# Fitting a minibinder to a DUF1642 protein

The binder covers a largely helical surface near the C-terminal end of the target sequence, which comes from a DUF1642 domain-containing protein of Paenibacillus. Aliphatic and aromatic side chains share this surface with charged and polar ones.

Target sequence: MSNVNKPVIPAEVADAIEELRTLRRGEATNRDILLRRERIGNPYYTALISIPYDTLMAALVNGYERELTEEQRKHDILREAYFELLGTEFASGINYTLTTLGVAVSGVNAE

Starting minibinder, 67 residues long: DKEIELLVSYIVAKAQTALLTQDLTKEQKQTIRQLLKKMKDKEEKGTLTFEEIAKIAKELAKIINSN

Folding the sequences together gives this model.
Amino acid sequence: MSNVNKPVIPAEVADAIEELRTLRRGEATNRDILLRRERIGNPYYTALISIPYDTLMAALVNGYERELTEEQRKHDILREAYFELLGTEFASGINYTLTTLGVAVSGVNAE
Amino acid sequence: DKEIELLVSYIVAKAQTALLTQDLTKEQKQTIRQLLKKMKDKEEKGTLTFEEIAKIAKELAKIINSN
């Protein structure tokens, strides 16, 4: 056995966890974060309740992966395609499309 | 989706240019036309994904760019 549940959580939940851990110079415990899930009106409440309690607990204990937004998923697909097509006009087409539409994708048309 | 629309237009333009200007076999030309039709049909139905565009572009590149 041996597999530990390491959930994929929304980006705003991951942001909340990381910010809470940073605010007290790393002194905020997992318990402190779980308590904020129970307190309406704190700035992290909406994010922390957006996932099940057991999922948040697993994320705090086991670690987590960030859920990609649809925009980030699209950017990842196009970046991968761009590099696979390097040396062809189709890589130029991906760059042209993104640049023409004002969309910045790191590694393609932005740093 | 504007990115799909512009990518498709760009790919079609480049592949059609290759059909007119490159010394391609009859089989290569037919394969290019089939890939373009598949892509355009899916775009019209609204079922074309970025993954599919990338795959079609790679297949076209193998023919057009000798990859």

The binder meets the target through its helices 1 and 3. All structures and binding outcomes here are computed, and none has been measured. Each mutant is made from, and compared with, the working design, meaning the best so far.

## F50D and A61W

Q: What happens when helix 3 receives both F50D and A61W?

A: The pair is predicted to be strongly deleterious. Binder Phe50 originally rests against target Lys74, Ile77 and Leu78, and binder Ala61 against target Phe90. The mutant cannot be placed reliably. A charge beside nonpolar groups, an oversized indole, or both could be responsible. The starting design stays.

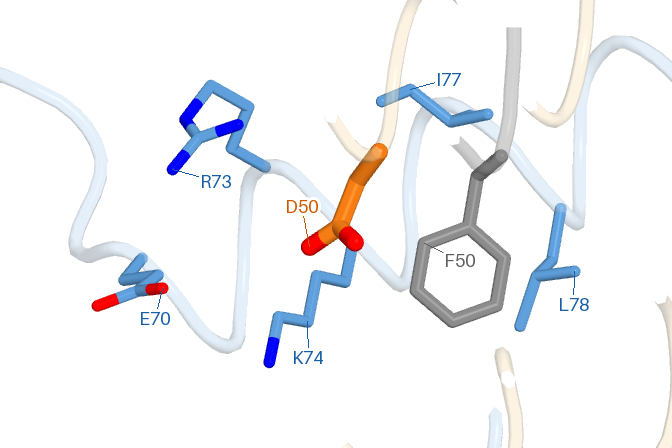
F50D near target Lys74, Ile77 and Leu78, with the old side chain gray, the new one orange and target residues blue. The close-ups each come from a single predicted structure, whose polar contacts are dashed; the description keeps to bonds found in a majority of the models.

## K2M

Q: Does K2M, which removes a charge early in helix 1, make a difference?

A: It is predicted to be neutral and is not kept. Binder Met2 touches target Leu101 just as lysine does, suggesting that either long side chain can supply this contact.

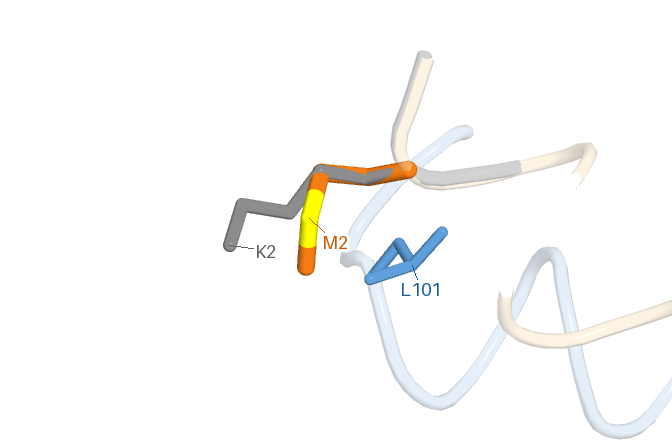
K2M beside target Leu101.

## L7I and K58Q

Q: How does the binder respond to L7I in helix 1 with K58Q in helix 3?

A: Affinity is expected to fall sharply, so both are dropped. Binder Leu7 lies against target Ile94 and Thr97, while binder Lys58 touches target Leu85 and forms a salt bridge with target Glu84. The mutant has no dependable binding geometry. Altered branching and the missing charge are both plausible causes.

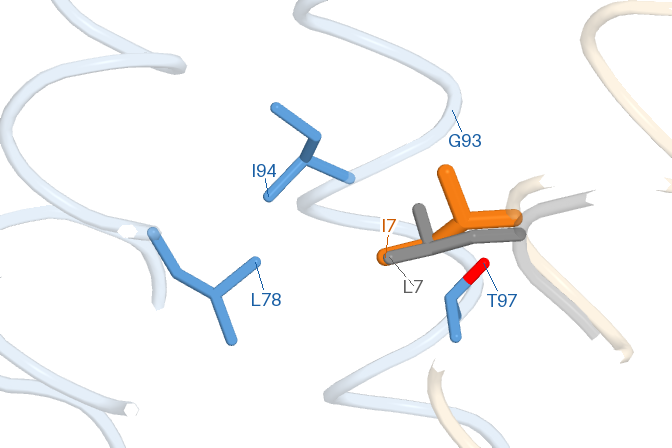
L7I among target Leu78, Gly93, Ile94 and Thr97.

## E3I

Q: What follows when E3I swaps an acid for a hydrocarbon in helix 1?

A: This substitution is expected to enhance affinity. Binder Glu3 forms a salt bridge with target Lys74 and touches target Leu101. Isoleucine gives up the bridge and settles against target Leu98, Leu101 and Val103. Covering this nonpolar cluster is apparently worth more than the ion pair. E3I enters the working design.

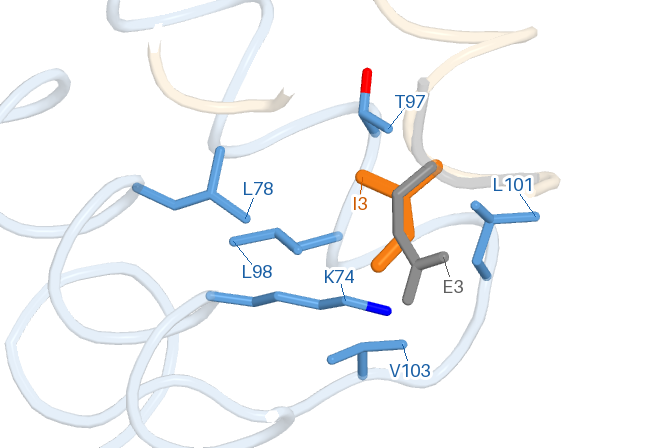
E3I with target Lys74, Leu98, Leu101 and Val103.

## A61I and N65D

Q: What do A61I and N65D do toward the end of helix 3?

A: Together they are expected to reduce affinity greatly, and neither is kept. In the working design, binder Ala61 meets target Thr88 and Phe90, and binder Asn65 also meets Thr88. The mutant's placement is uncertain. Isoleucine may crowd a space suited to alanine, or aspartate may be repelled by nearby target Glu89.

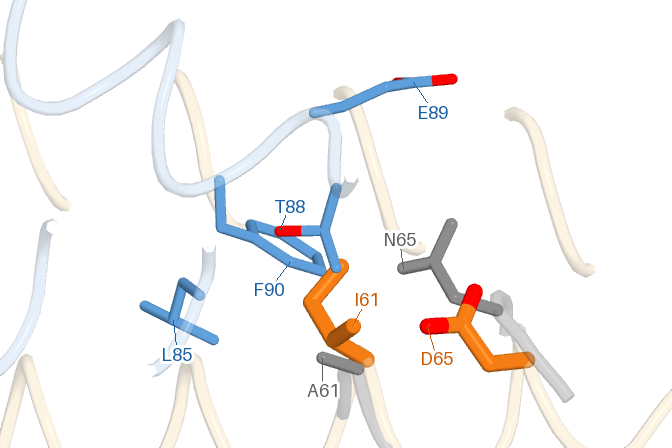
A61I and N65D laid onto the earlier design's pose, near target Leu85, Thr88, Glu89 and Phe90.

## I3Q

Q: How does a neutral amide, introduced by I3Q, compare with isoleucine?

A: Glutamine is predicted to be deleterious. Binder Ile3 contacts target Leu98, Leu101 and Val103, whereas the mutant yields no trustworthy arrangement to inspect. An amide probably suits that greasy patch less well. Isoleucine stays.

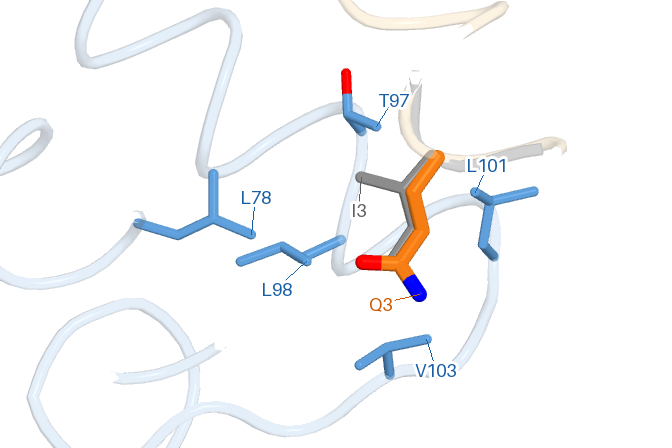
I3Q near target Leu98, Leu101 and Val103.

## F50I

Q: What if F50I exchanges an aromatic ring in helix 3 for a branched chain?

A: The exchange is predicted to be beneficial and is carried forward. Binder Ile50 lies against target Lys74, Ile77 and Leu78, as phenylalanine does, while binder Ala61 loses touch with target Thr88. The contacts alone do not explain the gain, although the smaller side chain may fit more comfortably.

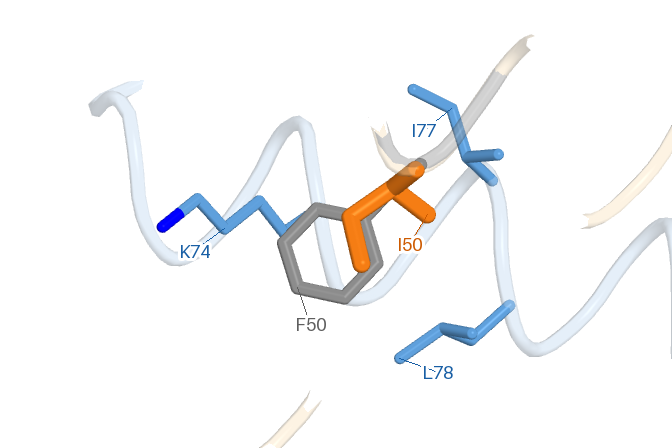
F50I against target Lys74, Ile77 and Leu78.

## L6Q and A57G

Q: Where do L6Q in helix 1 and A57G in helix 3 take the design?

A: They are expected to reduce affinity and are set aside. Binder Gln6 retains leucine's contacts with target Thr97, Thr100 and Leu101 but loses Tyr96. Binder Ala57 rests on target Phe90, whereas glycine only grazes Phe90 and Leu85. Binder Ile64 gains contact with that ring. Thinner packing at either substituted site, or glycine's weak helix propensity, could explain the loss.

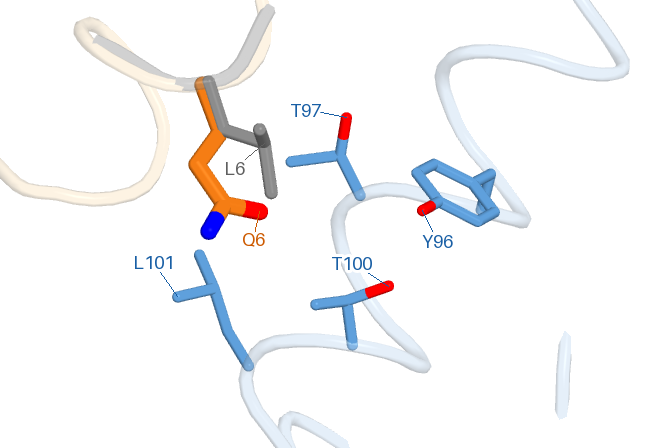
L6Q with target Tyr96, Thr97, Thr100 and Leu101.

## I3H

Q: How does an imidazole ring fare in helix 1, as I3H?

A: The prediction is deleterious, so isoleucine remains. Binder Ile3 at this stage touches target Leu101. Histidine keeps that contact and adds a hydrogen bond to target His75. Binder Leu7 also gains target Leu78, while binder Leu6 loses target Tyr96. The hydrogen bond may not repay the cost of placing a polar ring among nonpolar groups.

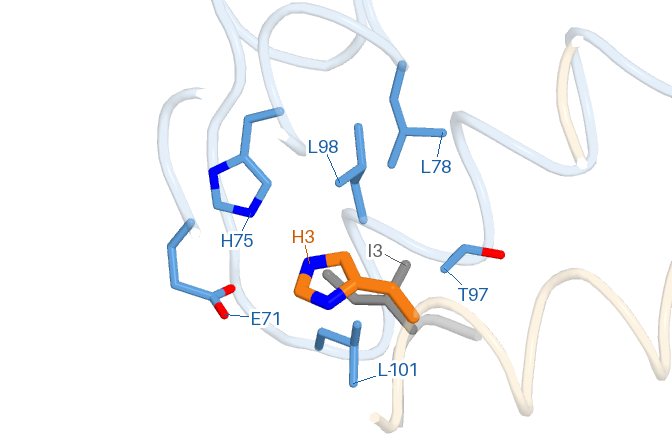
I3H near target His75, Leu78 and Leu101.

## L6V

Q: What comes of shortening a helix 1 side chain with L6V?

A: Predicted affinity is essentially unchanged, and the mutant is not adopted. Binder Val6 keeps target Tyr96, Thr97 and Leu101 but no longer reaches Thr100, so leucine's extra length seems dispensable.

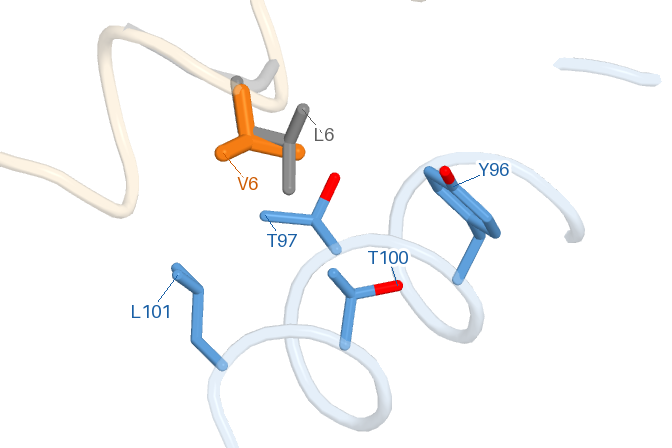
L6V beside target Tyr96, Thr97, Thr100 and Leu101.

## N65R

Q: Does a positive charge from N65R matter at the end of helix 3?

A: The substitution is predicted to be neutral. Binder Asn65 touches target Thr88, while arginine finds no lasting partner. That contact therefore appears to contribute little. The working design is unchanged.

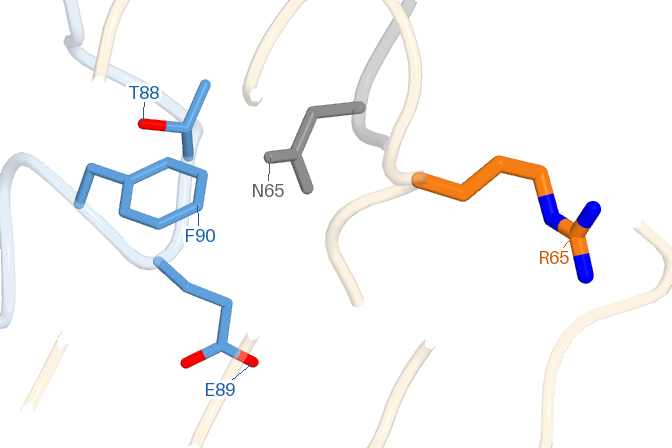
N65R near target Thr88, Glu89 and Phe90.

## N65H

Q: And what about histidine at the same site, N65H?

A: Affinity is expected to stay about level, and asparagine is retained. Binder His65 keeps target Thr88 and adds Glu89, and binder Ile64 picks up target Phe90. Extra contacts evidently need not improve a prediction.

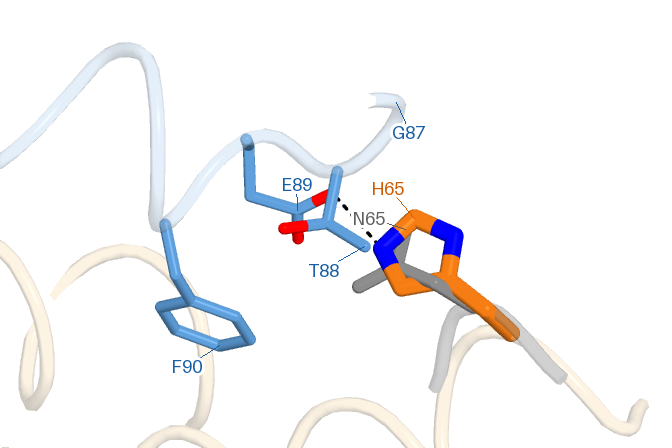
N65H with target Gly87, Thr88, Glu89 and Phe90.

## I3L

Q: What is the effect of moving a branch point with I3L?

A: It is predicted to be neutral, so isoleucine stays. Binder Leu3 adds target Leu78 to the existing Leu101 contact. Binder Lys58 and Ile64 gain target Ala81 and Phe90 respectively, while binder Lys2 and Leu6 shed contacts. Hydrophobic character seems to count for more here than exact shape.

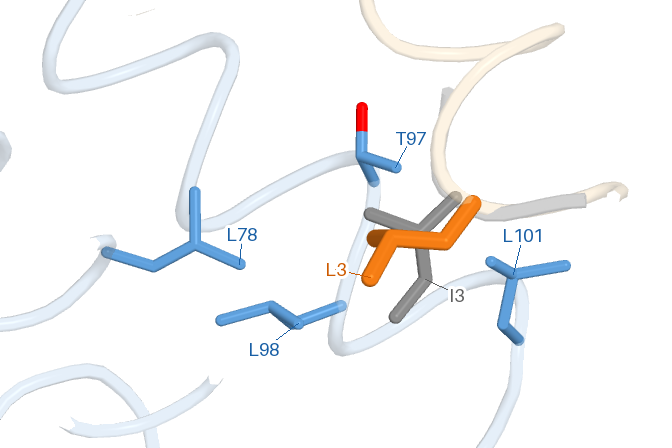
I3L among target Leu78, Thr97, Leu98 and Leu101.

## L7T and I50S

Q: Suppose L7T and I50S put a hydroxyl on each binding helix. What then?

A: A large reduction in affinity is expected, and both are discarded. Binder Leu7 covers target Ile94 and Thr97, and binder Ile50 covers target Lys74, Ile77 and Leu78. No reliable complex emerges for the mutant. Smaller polar groups probably cover these surfaces poorly, though the blame cannot be divided between them.

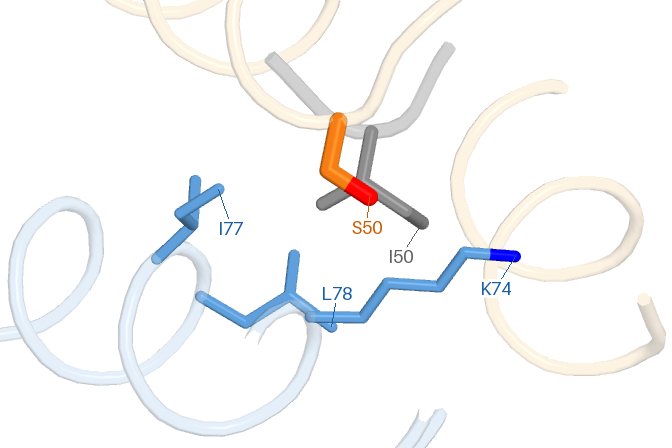
I50S beside target Lys74, Ile77 and Leu78.

## L6G and A57M

Q: L6G removes a side chain from helix 1, and A57M lengthens one in helix 3. What is the net result?

A: The combination is expected to enhance affinity, and both join the working design. Binder Gly6 merely brushes target Thr97, giving up leucine's contacts with Tyr96, Thr100 and Leu101. Binder Met57 extends beyond alanine's partner, target Phe90, to Leu85 and Ile94. Binder Ile3 regains target Leu98 and Val103, binder Ala61 regains target Thr88, and binder Tyr10 loses target Tyr96. Methionine may fill spare room, or glycine may let the helices resettle, but neither is tested alone.

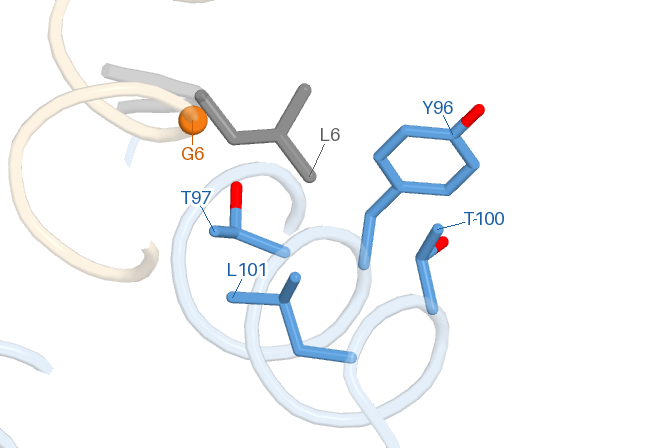
L6G with target Tyr96, Thr97, Thr100 and Leu101.

## L7H and Y10W

Q: How do L7H and Y10W, about a turn apart in helix 1, affect the design?

A: This pair is predicted to be beneficial, and both are kept. Binder His7 holds leucine's partners, target Ile94 and Thr97, and adds Leu78 and Leu98. Binder Trp10 lacks tyrosine's hydrogen bond to the backbone of target Glu89, but still touches Glu89 and Gly93 and adds Phe90 and Tyr96. Meanwhile binder Ile3 loses target Leu98 and Leu101, and binder Ile11 loses target Phe90. Broader coverage by the new rings may outweigh these losses, with the credit belonging to the pair.

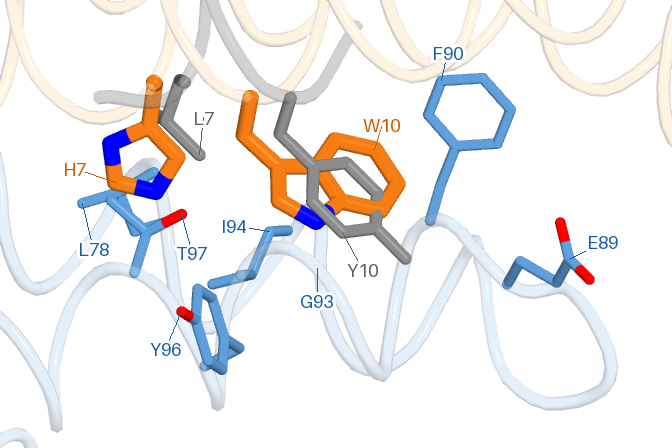
L7H and Y10W among target Leu78, Glu89, Phe90, Ile94, Tyr96 and Thr97.

## H7L and I50F

Q: What happens if H7L and I50F restore the starting residues in this new setting?

A: The reversal is expected to reduce affinity and is rejected. Binder Leu7 keeps target Ile94 and Thr97 but misses Leu78 and Leu98, while binder Phe50 has the same partners as isoleucine. Binder Trp10 trades packing against target Glu89 and Phe90 for a hydrogen bond to the Glu89 backbone, and binder Ile3 recovers target Leu98 and Leu101. The earlier preference for isoleucine at position 50 could account for the result, so histidine's own value remains unproven.

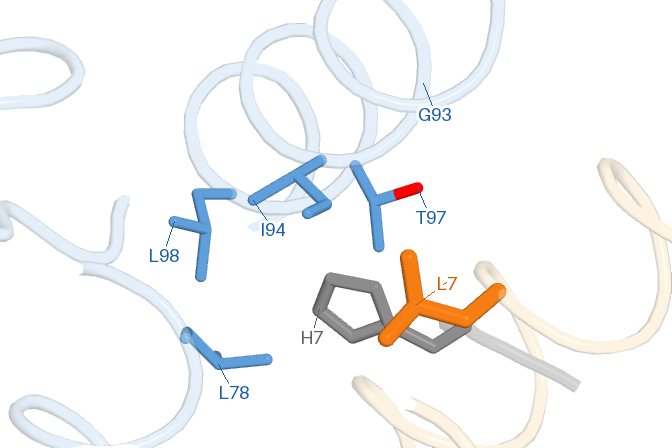
H7L near target Leu78, Ile94, Thr97 and Leu98.

## D1Q and E51V

Q: What results from removing acids with D1Q, in the N-terminal loop, and E51V, in helix 3?

A: The mutant is predicted to be deleterious and is not kept. Binder position 1 only skims target Lys74 with either residue. Binder Val51 still touches target Ile77 but cannot make glutamate's salt bridge with target Arg73, and binder Lys58 loses target Ala81. The broken bridge is the likeliest cause, although the substitutions are not separated.

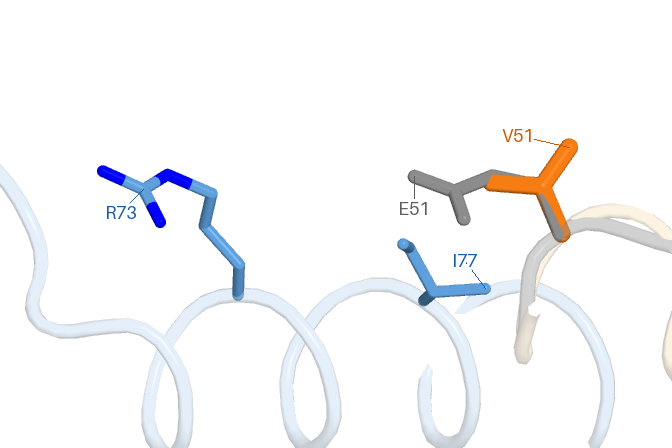
E51V beside target Arg73 and Ile77.

## What this target wants from a binder

The best design carries E3I, L6G, L7H, Y10W, F50I and A57M, which together are expected to enhance affinity greatly over the start. Its interface is modelled with confidence.

Final sequence: DKIIEGHVSWIVAKAQTALLTQDLTKEQKQTIRQLLKKMKDKEEKGTLTIEEIAKIMKELAKIINSN

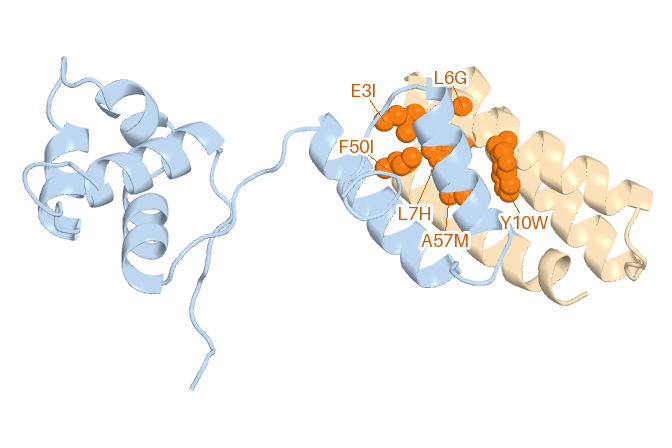
The whole final complex, with the target pale blue, the binder pale orange and side chains that differ from the start as orange spheres.

The predictions favor broad coverage of the target's nonpolar surface by both helices. In binder helix 1, position 3 prefers isoleucine or leucine, near target Leu101 and Val103. Binder His7 and Trp10 are favored together, spanning target Leu78, Phe90, Ile94 and Tyr96.

In binder helix 3, isoleucine is preferred to phenylalanine at position 50, against target Ile77 and Leu78. Binder Met57, favored alongside Gly6, joins Leu60, Ala61 and Ile64 around target Phe90. The best design also has salt bridges from binder Lys14, Glu51 and Lys58 to target Glu89, Arg73 and Glu84 respectively. Binder positions 2, 6 and 65 tolerate some variation.

The predictions disfavor polar side chains at binder position 3. With less certainty, because the evidence comes from paired substitutions, they also argue against small polar or acidic residues at 50, beta-branched residues at 7, glycine at 57, bulk at 61, and removing the charges at 51 and 58.